Substitutions in a nanobody against a Luteimonas DUF2188 domain-containing protein

Target sequence: MTQGTTHIEVWPDGEGGWTVTRDRIVDGCFNEMMAANDYASACARRAQRAGLVVTLRTLRWEPSPSAAA

Starting nanobody (VHH): QVQLVESGGGSVQAGGSLRLSCAASGNTSSIDVVGWFRQAPGKEREGVAALRVLLGITYYADSVKGRFTVSLDNAKNTVYLQMNSLKPEDTALYYCAALLRSYRSGTVSLRDADYWGQGTQVTVSA

Co-folded model of the target and the binder:
């Protein structure tokens, strides 16, 4: 039996948006974190159904607490 | 194990420039993100700038955008912070921090980086 692996990452893009990568290649760009997370979760579910071992990692860039946070 | 050593701090008048260096040694191939944090007396430590090594993506706090630039010299395993148009509010102890690559699921924060330097002082006078 052959079992593949894929690594999905959600990263801030440095300009207020969010980037999703798959196996270190950009797969989507989003204005809001929730949209990026939804996209990455859907990718993870599809990969699992295809028999892959999936990792999903999210990075936060939070330089300081704000009054709104 | 990774060691981080900062240098380049000092005193400068407002409007001046400084360049900080963070030399990394040890198992540096495992570093995924390297960042700069600062802490002034009586204040919480805050992130200043960071660089994701693989993709070259840079991140900045709003208070430093347009004035500070983070960059990497791979041949020297050294990360730089170019600080221009310095203000008295930039006075702080500046730290280099490194977050290692991981292939485990989960959420990580740059504020909880795996390795930290000892810091270098930056003082900006009016």
């Amino acid at each position: 039996m052959t079992q593949g692996t894929t690594h999905i990452e959600v990263w801030p893009d440095g300009e207020g948006g969010w980037t999703v990568t798959r196996d270190r290649i950009v797969d989507g760009c989003f204005n809001e974190m929730m949209a990026a997370n939804d996209y990455a979760s859907a990718c993870a579910r599809r990969a699992q159904r295809a028999g892959l071992v999936v990792t999903l990692r999210t990075l936060r860039w939070e330089p300081s607490p704000s009054a709104a946070a | 194990q990774v060691q981080l050593v900062e240098s380049g701090g000092g005193s400068v008048q407002a409007g001046g420039s400084l360049r900080l260096s963070c030399a990394a040694s040890g198992n540096t191939s495992s570093i995924d993100v390297v960042g700069w944090f600062r802490q002034a007396p009586g204040k919480e430590r805050e992130g200043v700038a960071a660089l994701r090594v693989l993709l070259g993506i840079t991140y900045y706090a709003d208070s430093v955008k347009g004035r500070f630039t983070v960059s990497l010299d791979n041949a020297k395993n050294t990360v730089y912070l170019q600080m221009n148009s310095l203000k008295p509010e930039d006075t702080a102890l500046y730290y280099c921090a490194a977050l290692l690559r991981s292939y485990r699921s989960g959420t990580v924060s740059l504020r909880d980086a795996d390795y930290w330097g000892q810091g270098t002082q930056v003082t900006v006078s009016a």

Numbering runs sequentially along each chain. The binder's CDR3 pairs backbone to backbone with the target strand from Leu56 to Arg60. CDR1 and CDR2 meet target Trp11, near the charged Glu9, Arg24 and Arg57, while CDR2 and the framework reach target loops around Pro12 and Trp61. The structures are computed, and every verdict on binding comes from a prediction about the interface, with nothing measured. Each candidate is built on the best design so far, called the parent.

The first candidate carries V33T, S105T and R111H. Binder Val33 rests on target Trp11, while Ser105 hydrogen-bonds to the target backbone at Leu56, and Arg111 at Glu62 and Pro63. The modelled interaction gets weaker. Thr105 and His111 keep those bonds and add packing, but Thr33 only grazes Trp11. Trading a methyl for a hydroxyl beside that ring may be part of the cost.

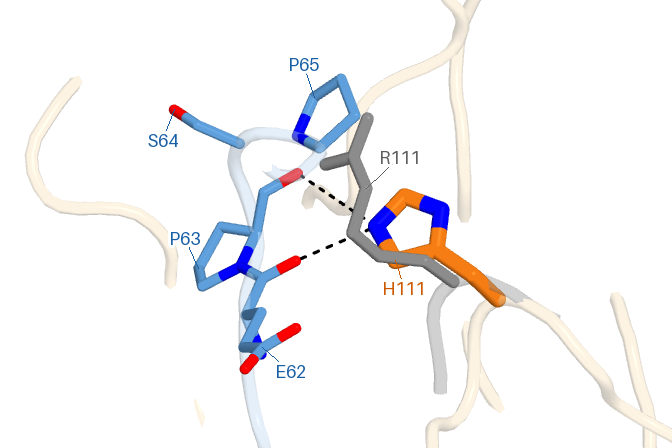
R111H beside target Glu62, Pro63 and Pro65, with the old side chain gray, the new one orange and the target blue. Dashes in these pictures mark polar contacts in a single prediction; the discussion ignores those that don't recur across predictions.

G106S and L110H alter a glycine paired with the backbone of target Leu56 and Thr58, and a leucine lying against target Trp61. The modelled interaction is much weaker. No reliable pose emerges, so contacts cannot explain the loss, though a polar histidine may be a poor replacement for leucine against tryptophan.

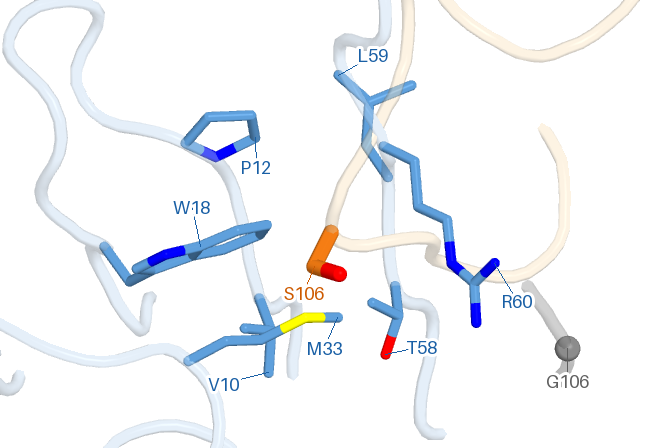
G106S laid onto the parent's pose, with target residues including Thr58, Leu59 and Arg60.

Next come R101S, G106N and L110P. Binder Arg101 lies against the like-charged target Arg24, Gly106 pairs with the target strand, and Leu110 meets target Trp61. Together they weaken the modelled interaction. Ser101 hardly reaches Arg24, Pro110 shifts to target Leu59, and both Asn106 and binder Ser105 lack the earlier bonds to target Leu56. The strand pairing seems to fray, and proline, with no backbone NH, may also distort the loop.

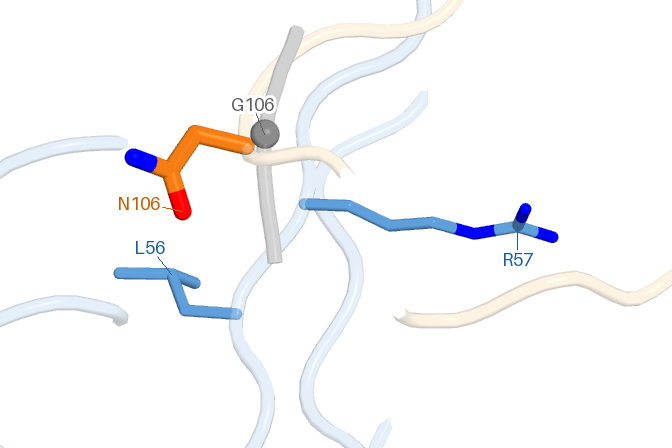
G106N with target Leu56 and Arg57.

R52D, L54I and Y103L follow. Binder Arg52 forms a salt bridge with target Glu9 and touches Trp11, while Leu54 contacts target Arg24 and Tyr103 contacts target His7. The result is a weaker modelled interaction. Ile54 holds its contact, but Asp52 has no steady partner and Leu103 only brushes His7. An acid near Glu9 and the loss of the aromatic ring are both plausible costs.

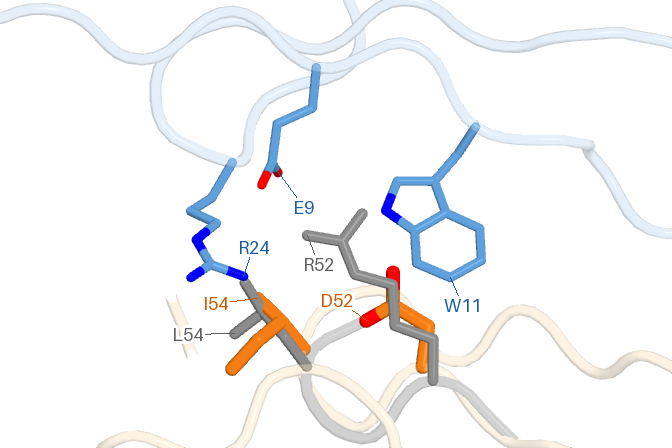
R52D and L54I with target Glu9, Trp11 and Arg24.

Another candidate combines Y59F, S102D and S105H. Binder Tyr59 hydrogen-bonds to the backbone of target Pro12 and nestles among Pro12, Gly14 and Trp61. Ser102 touches target Arg57, and Ser105 bonds to target Leu56. The modelled interaction weakens. His105 keeps its bond, Phe59 keeps only the packing, and Asp102 scarcely meets Arg57 despite the opposite charge. The missing tyrosine hydroxyl is a likely contributor.

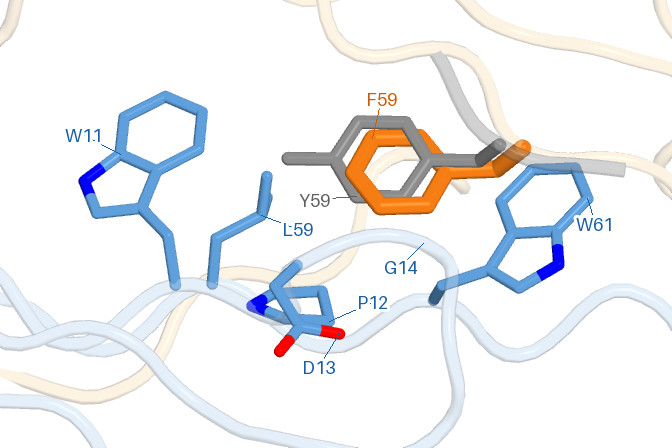
Y59F among target Pro12, Gly14, Trp61 and their neighbors.

G106A and L110K add a methyl to the strand-pairing glycine and put a charge where leucine meets target Trp61. This pair makes the modelled interaction far weaker, and the binder cannot be placed with confidence. Lysine may suit the nonpolar contact poorly, but its effect cannot be separated from that of the alanine.

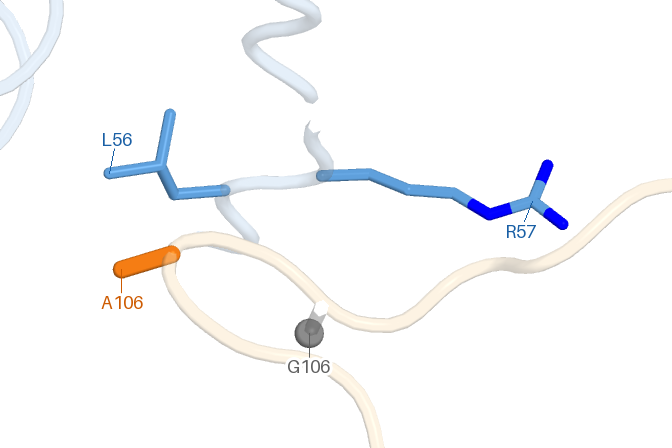
G106A laid onto the parent's pose, beside target Leu56 and Arg57.

D32E and I57D change CDR1 and CDR2. Binder Asp32 touches target Trp11 and forms a salt bridge with Arg57, close to the like-charged Glu9. Binder Ile57 touches target Asp13. The modelled interaction gets stronger, and this candidate becomes the parent. Glu32 stays on Trp11 and near Glu9 but now bridges to target Arg24, Asp57 still meets Asp13, and binder Leu55 gains contact with target Val26. The longer acid may reach the basic patch more comfortably, though neither substitution is tested alone.

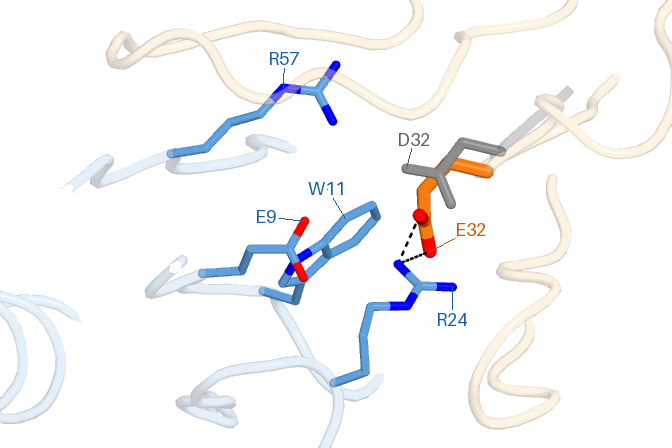
D32E with target Glu9, Trp11, Arg24 and Arg57.

The new parent receives E32Y, A50Y and S109A. Binder Glu32 bridges to target Arg24, Ala50 sits against target Trp61, and Ser109 skims target Leu59, Arg60 and Glu62. A much weaker modelled interaction follows, without a dependable pose. Removing the acid and crowding Trp61 with a large ring are possible causes.

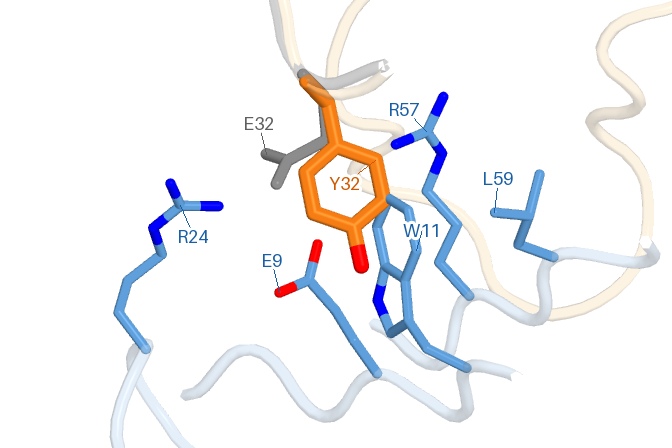
E32Y laid onto the parent's pose, near target Trp11, Arg24 and Arg57.

Y103T, V108L and S109G all fall in CDR3. Tyr103 leans on target His7, and Ser109 makes only light contact. Val108 lies against target Arg57 and Leu59 while pairing with the backbone of Thr58 and Arg60. The modelled interaction weakens sharply, leaving no trustworthy contacts to read. Valine favors an extended strand, so leucine followed by a flexible glycine may unsettle the pairing.

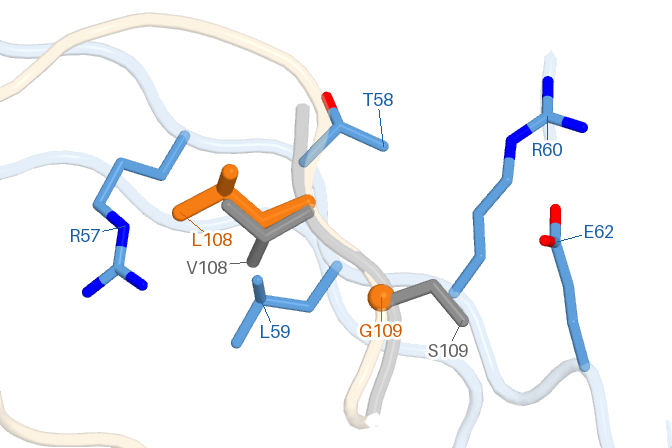
V108L and S109G with target Arg57 through Arg60 and Glu62.

D57E, Y59E and S102G replace binder residues that touch target Asp13, the Pro12 and Trp61 patch, and Arg57, respectively. Here the modelled interaction is far weaker. Glu57 keeps its contact, Glu59 moves its hydrogen bond from target Pro12 to Gly14, and Gly102 nearly loses Arg57. Exchanging an aromatic ring for another acid near Asp13 probably hurts.

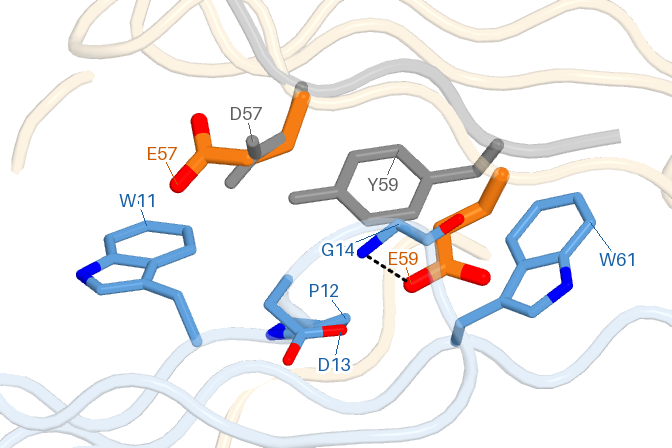
Y59E and D57E with target Trp11 through Gly14 and Trp61.

In the candidate with L55I and S102V, the replaced leucine touches target Val26 and the serine touches target Arg57. The modelled interaction comes out weaker. Val102 retains its contact and CDR3 gains others, but Ile55 has no steady partner. Branching nearer the backbone may keep this side chain from reaching the target sheet.

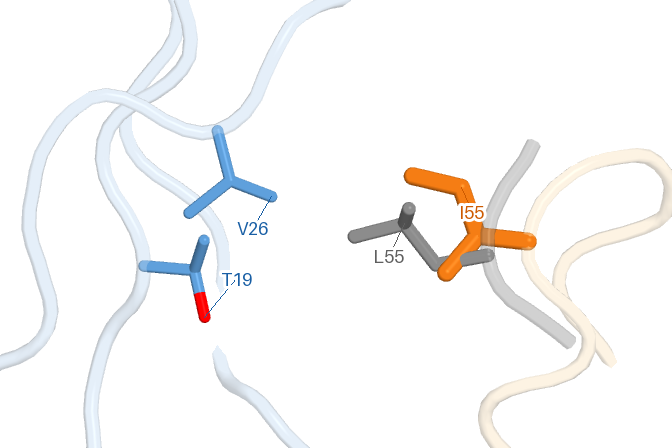
L55I with target Thr19 and Val26.

E32D, R52F and L99K come together. Binder Glu32 bridges to target Arg24, Arg52 now contacts only target Trp11, and Leu99 grazes target Arg57 and Leu59. They leave the modelled interaction much weaker. Asp32 bridges to both arginines and Phe52 stays on Trp11, but Lys99 finds no partner and binder Leu100 loses its backbone bond to Arg57. A positive charge near that arginine may disturb the base of CDR3.

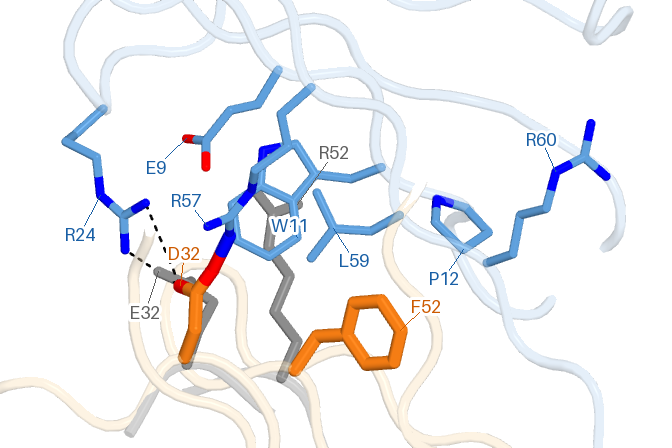
E32D and R52F with target residues including Glu9, Trp11, Arg24 and Arg57.

The next substitutions are R104I, S105Q and T107Q. Binder Arg104 brushes target Thr55 and Arg57, Ser105 bonds to the backbone of target Leu56, and Thr107 rests on target Arg60. The modelled interaction gets weaker. Ile104 stays peripheral and Gln107 keeps its contact, while Gln105 touches Leu56 without the hydrogen bond, a loss that may account for the decline.

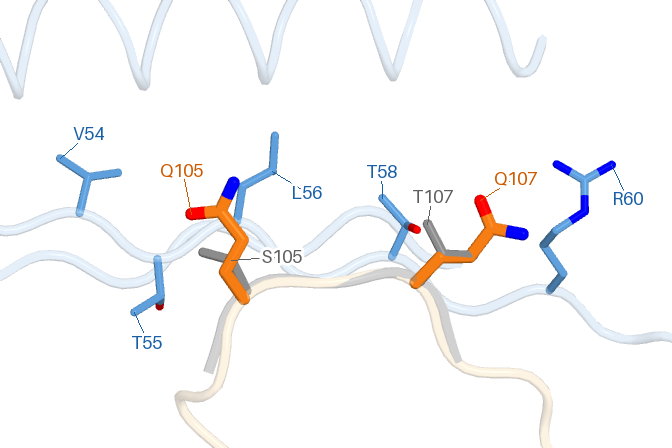
S105Q and T107Q with target residues including Leu56, Thr58 and Arg60.

S102H, R104A and S105Y affect the serine against target Arg57, the loosely engaged arginine, and the serine bonded to target Leu56. The modelled interaction becomes far weaker, and the pose is uncertain. Two rings in place of small side chains could crowd this turn of CDR3.

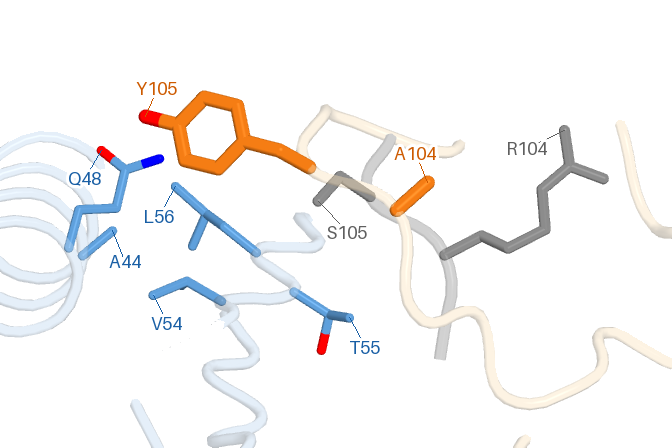
S105Y and R104A with target Ala44, Gln48 and Val54 through Leu56.

R52S, V53I and R104T replace an arginine on target Trp11, a valine with no steady contact, and an arginine skimming target Thr55 and Arg57. The modelled interaction strengthens, and all three pass into the parent. Ser52 still meets Trp11, while Ile53 and Thr104 remain marginal. Binder Leu55 moves from target Val26 onto Trp11 and Thr21, and binder Ser102 trades its Arg57 contact for a backbone bond to target His7. Shedding two positive charges near an arginine-rich surface may help, as may the room left for Leu55.

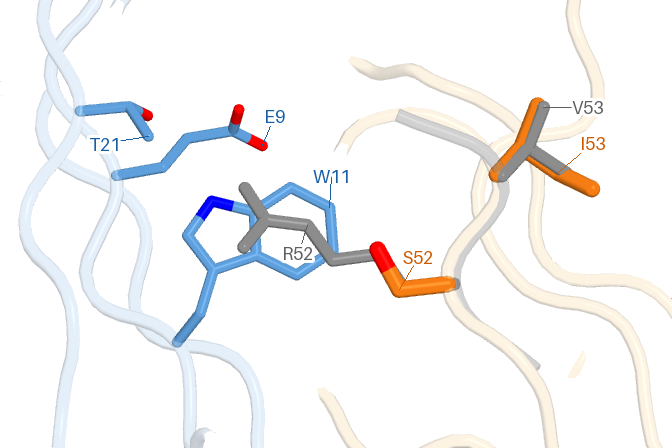
R52S and V53I with target Glu9, Trp11 and Thr21.

T107V and A113S change a threonine against target Thr58 and Arg60 and an alanine with no steady target contact. The modelled interaction is essentially unchanged, so the parent stays. Val107 keeps only Arg60, Ser113 remains unengaged, and binder Ser109 gains a hydrogen bond to target Glu62. The threonine hydroxyl appears dispensable.

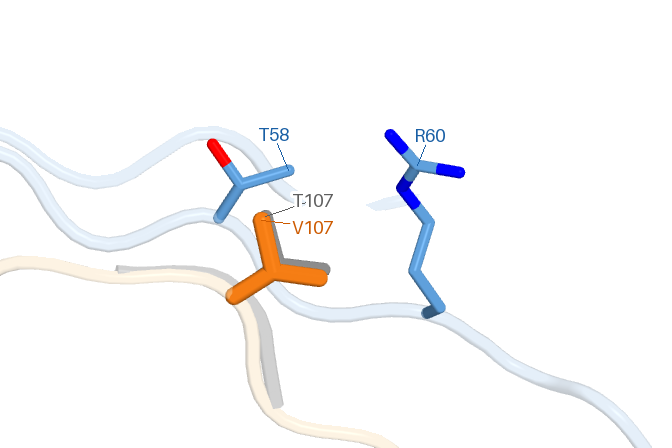
T107V with target Thr58 and Arg60.

Next are G106E, S109H and L110I. Binder Gly106 pairs with target Leu56 and Thr58. In this parent, Ser109 only brushes target Arg60 and Glu62, and Leu110 only brushes Arg60 and Trp61. The modelled interaction is stronger, making this candidate the parent. Glu106 preserves the pairing and adds a salt bridge to target Arg57. His109 lies on Arg60 and bonds to Glu62, while Ile110 pairs with the Arg60 backbone and packs against Trp61. Glycine is therefore not required at 106. Complementary charge and a nonpolar, strand-favoring residue at 110 plausibly help, though the credit cannot be divided.

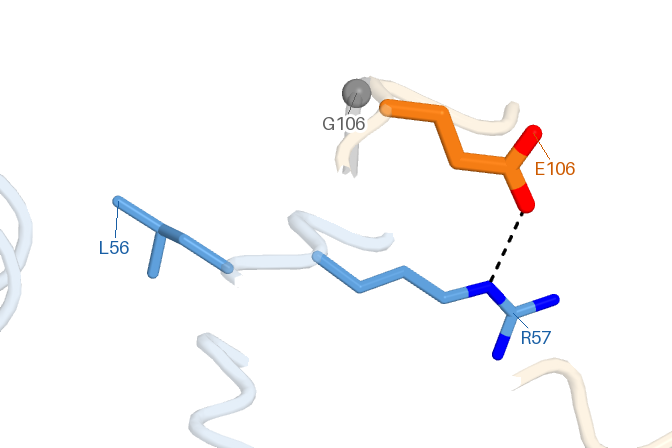
G106E with target Leu56 and Arg57.

E32M and L99R replace the glutamate that now bridges target Arg24 and Arg57, and the leucine grazing target Arg57 and Leu59. The modelled interaction weakens greatly. There is no reliable pose to inspect, but removing an acid and adding a base near these arginines probably creates repulsion.

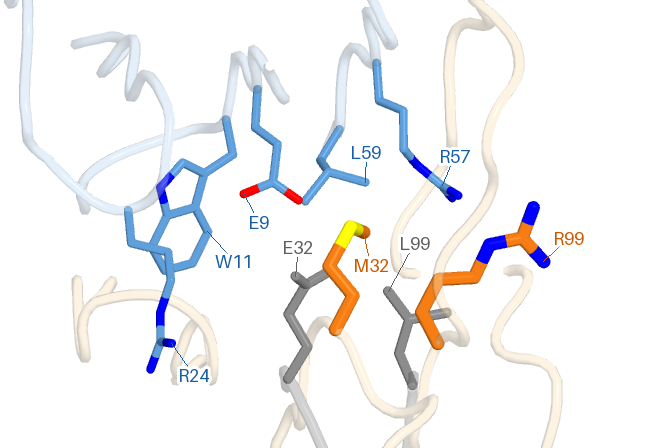
E32M and L99R with target residues including Trp11, Arg24 and Arg57.

S105E and R111K alter the serine bonded to target Leu56 and the arginine that holds target Glu62 through a salt bridge and a bond to its backbone. The outcome is a much weaker modelled interaction. Glu105 loses the hydrogen bond, Lys111 makes no steady contact, and binder Glu106 loses its Leu56 bond and its hold on target Arg57. Adjacent acids may disrupt the turn, and positive charge alone seems insufficient to keep the contact at 111.

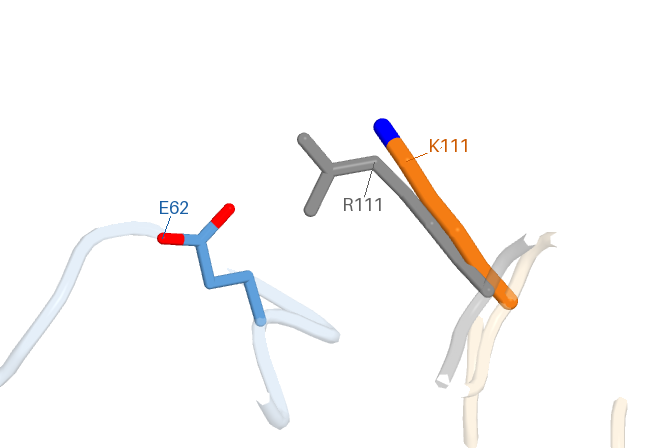
R111K with target Glu62.

The best design carries D32E, R52S, V53I, I57D, R104T, G106E, S109H and L110I. Its modelled interaction is far stronger than that of the starting nanobody, and its interface is predicted with confidence.

Final sequence: QVQLVESGGGSVQAGGSLRLSCAASGNTSSIEVVGWFRQAPGKEREGVAALSILLGDTYYADSVKGRFTVSLDNAKNTVYLQMNSLKPEDTALYYCAALLRSYTSETVHIRDADYWGQGTQVTVSA

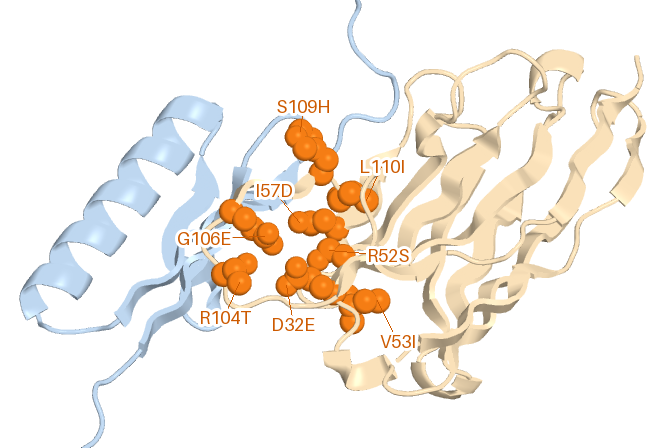
The final complex, with the target pale blue, the binder pale orange and side chains that differ from the start as orange spheres.

The predictions favor a CDR3 that pairs with the target strand from Leu56 to Arg60 through binder positions 106, 108 and 110, best seen with glutamate, valine and isoleucine. Binder Ser105 secures one end with a hydrogen bond, while His109 and Arg111 engage target Glu62 at the other. Acids at binder 32 and 106 complement target Arg24 and Arg57. Around target Trp11, the favored binder has a small Ser52 among the nonpolar Val33, Leu54 and Leu55. Target Trp61 is met by a small Ala50 and by Tyr59, whose hydroxyl also reaches the target Pro12 backbone.

The predictions disfavor candidates that remove the acid at binder 32, put a positive charge at 99, replace Tyr59 or Tyr103, enlarge Ser102 or Ser105, or place histidine, lysine or proline at 110. Because the substitutions always come in groups, each of these preferences is an inference from combinations.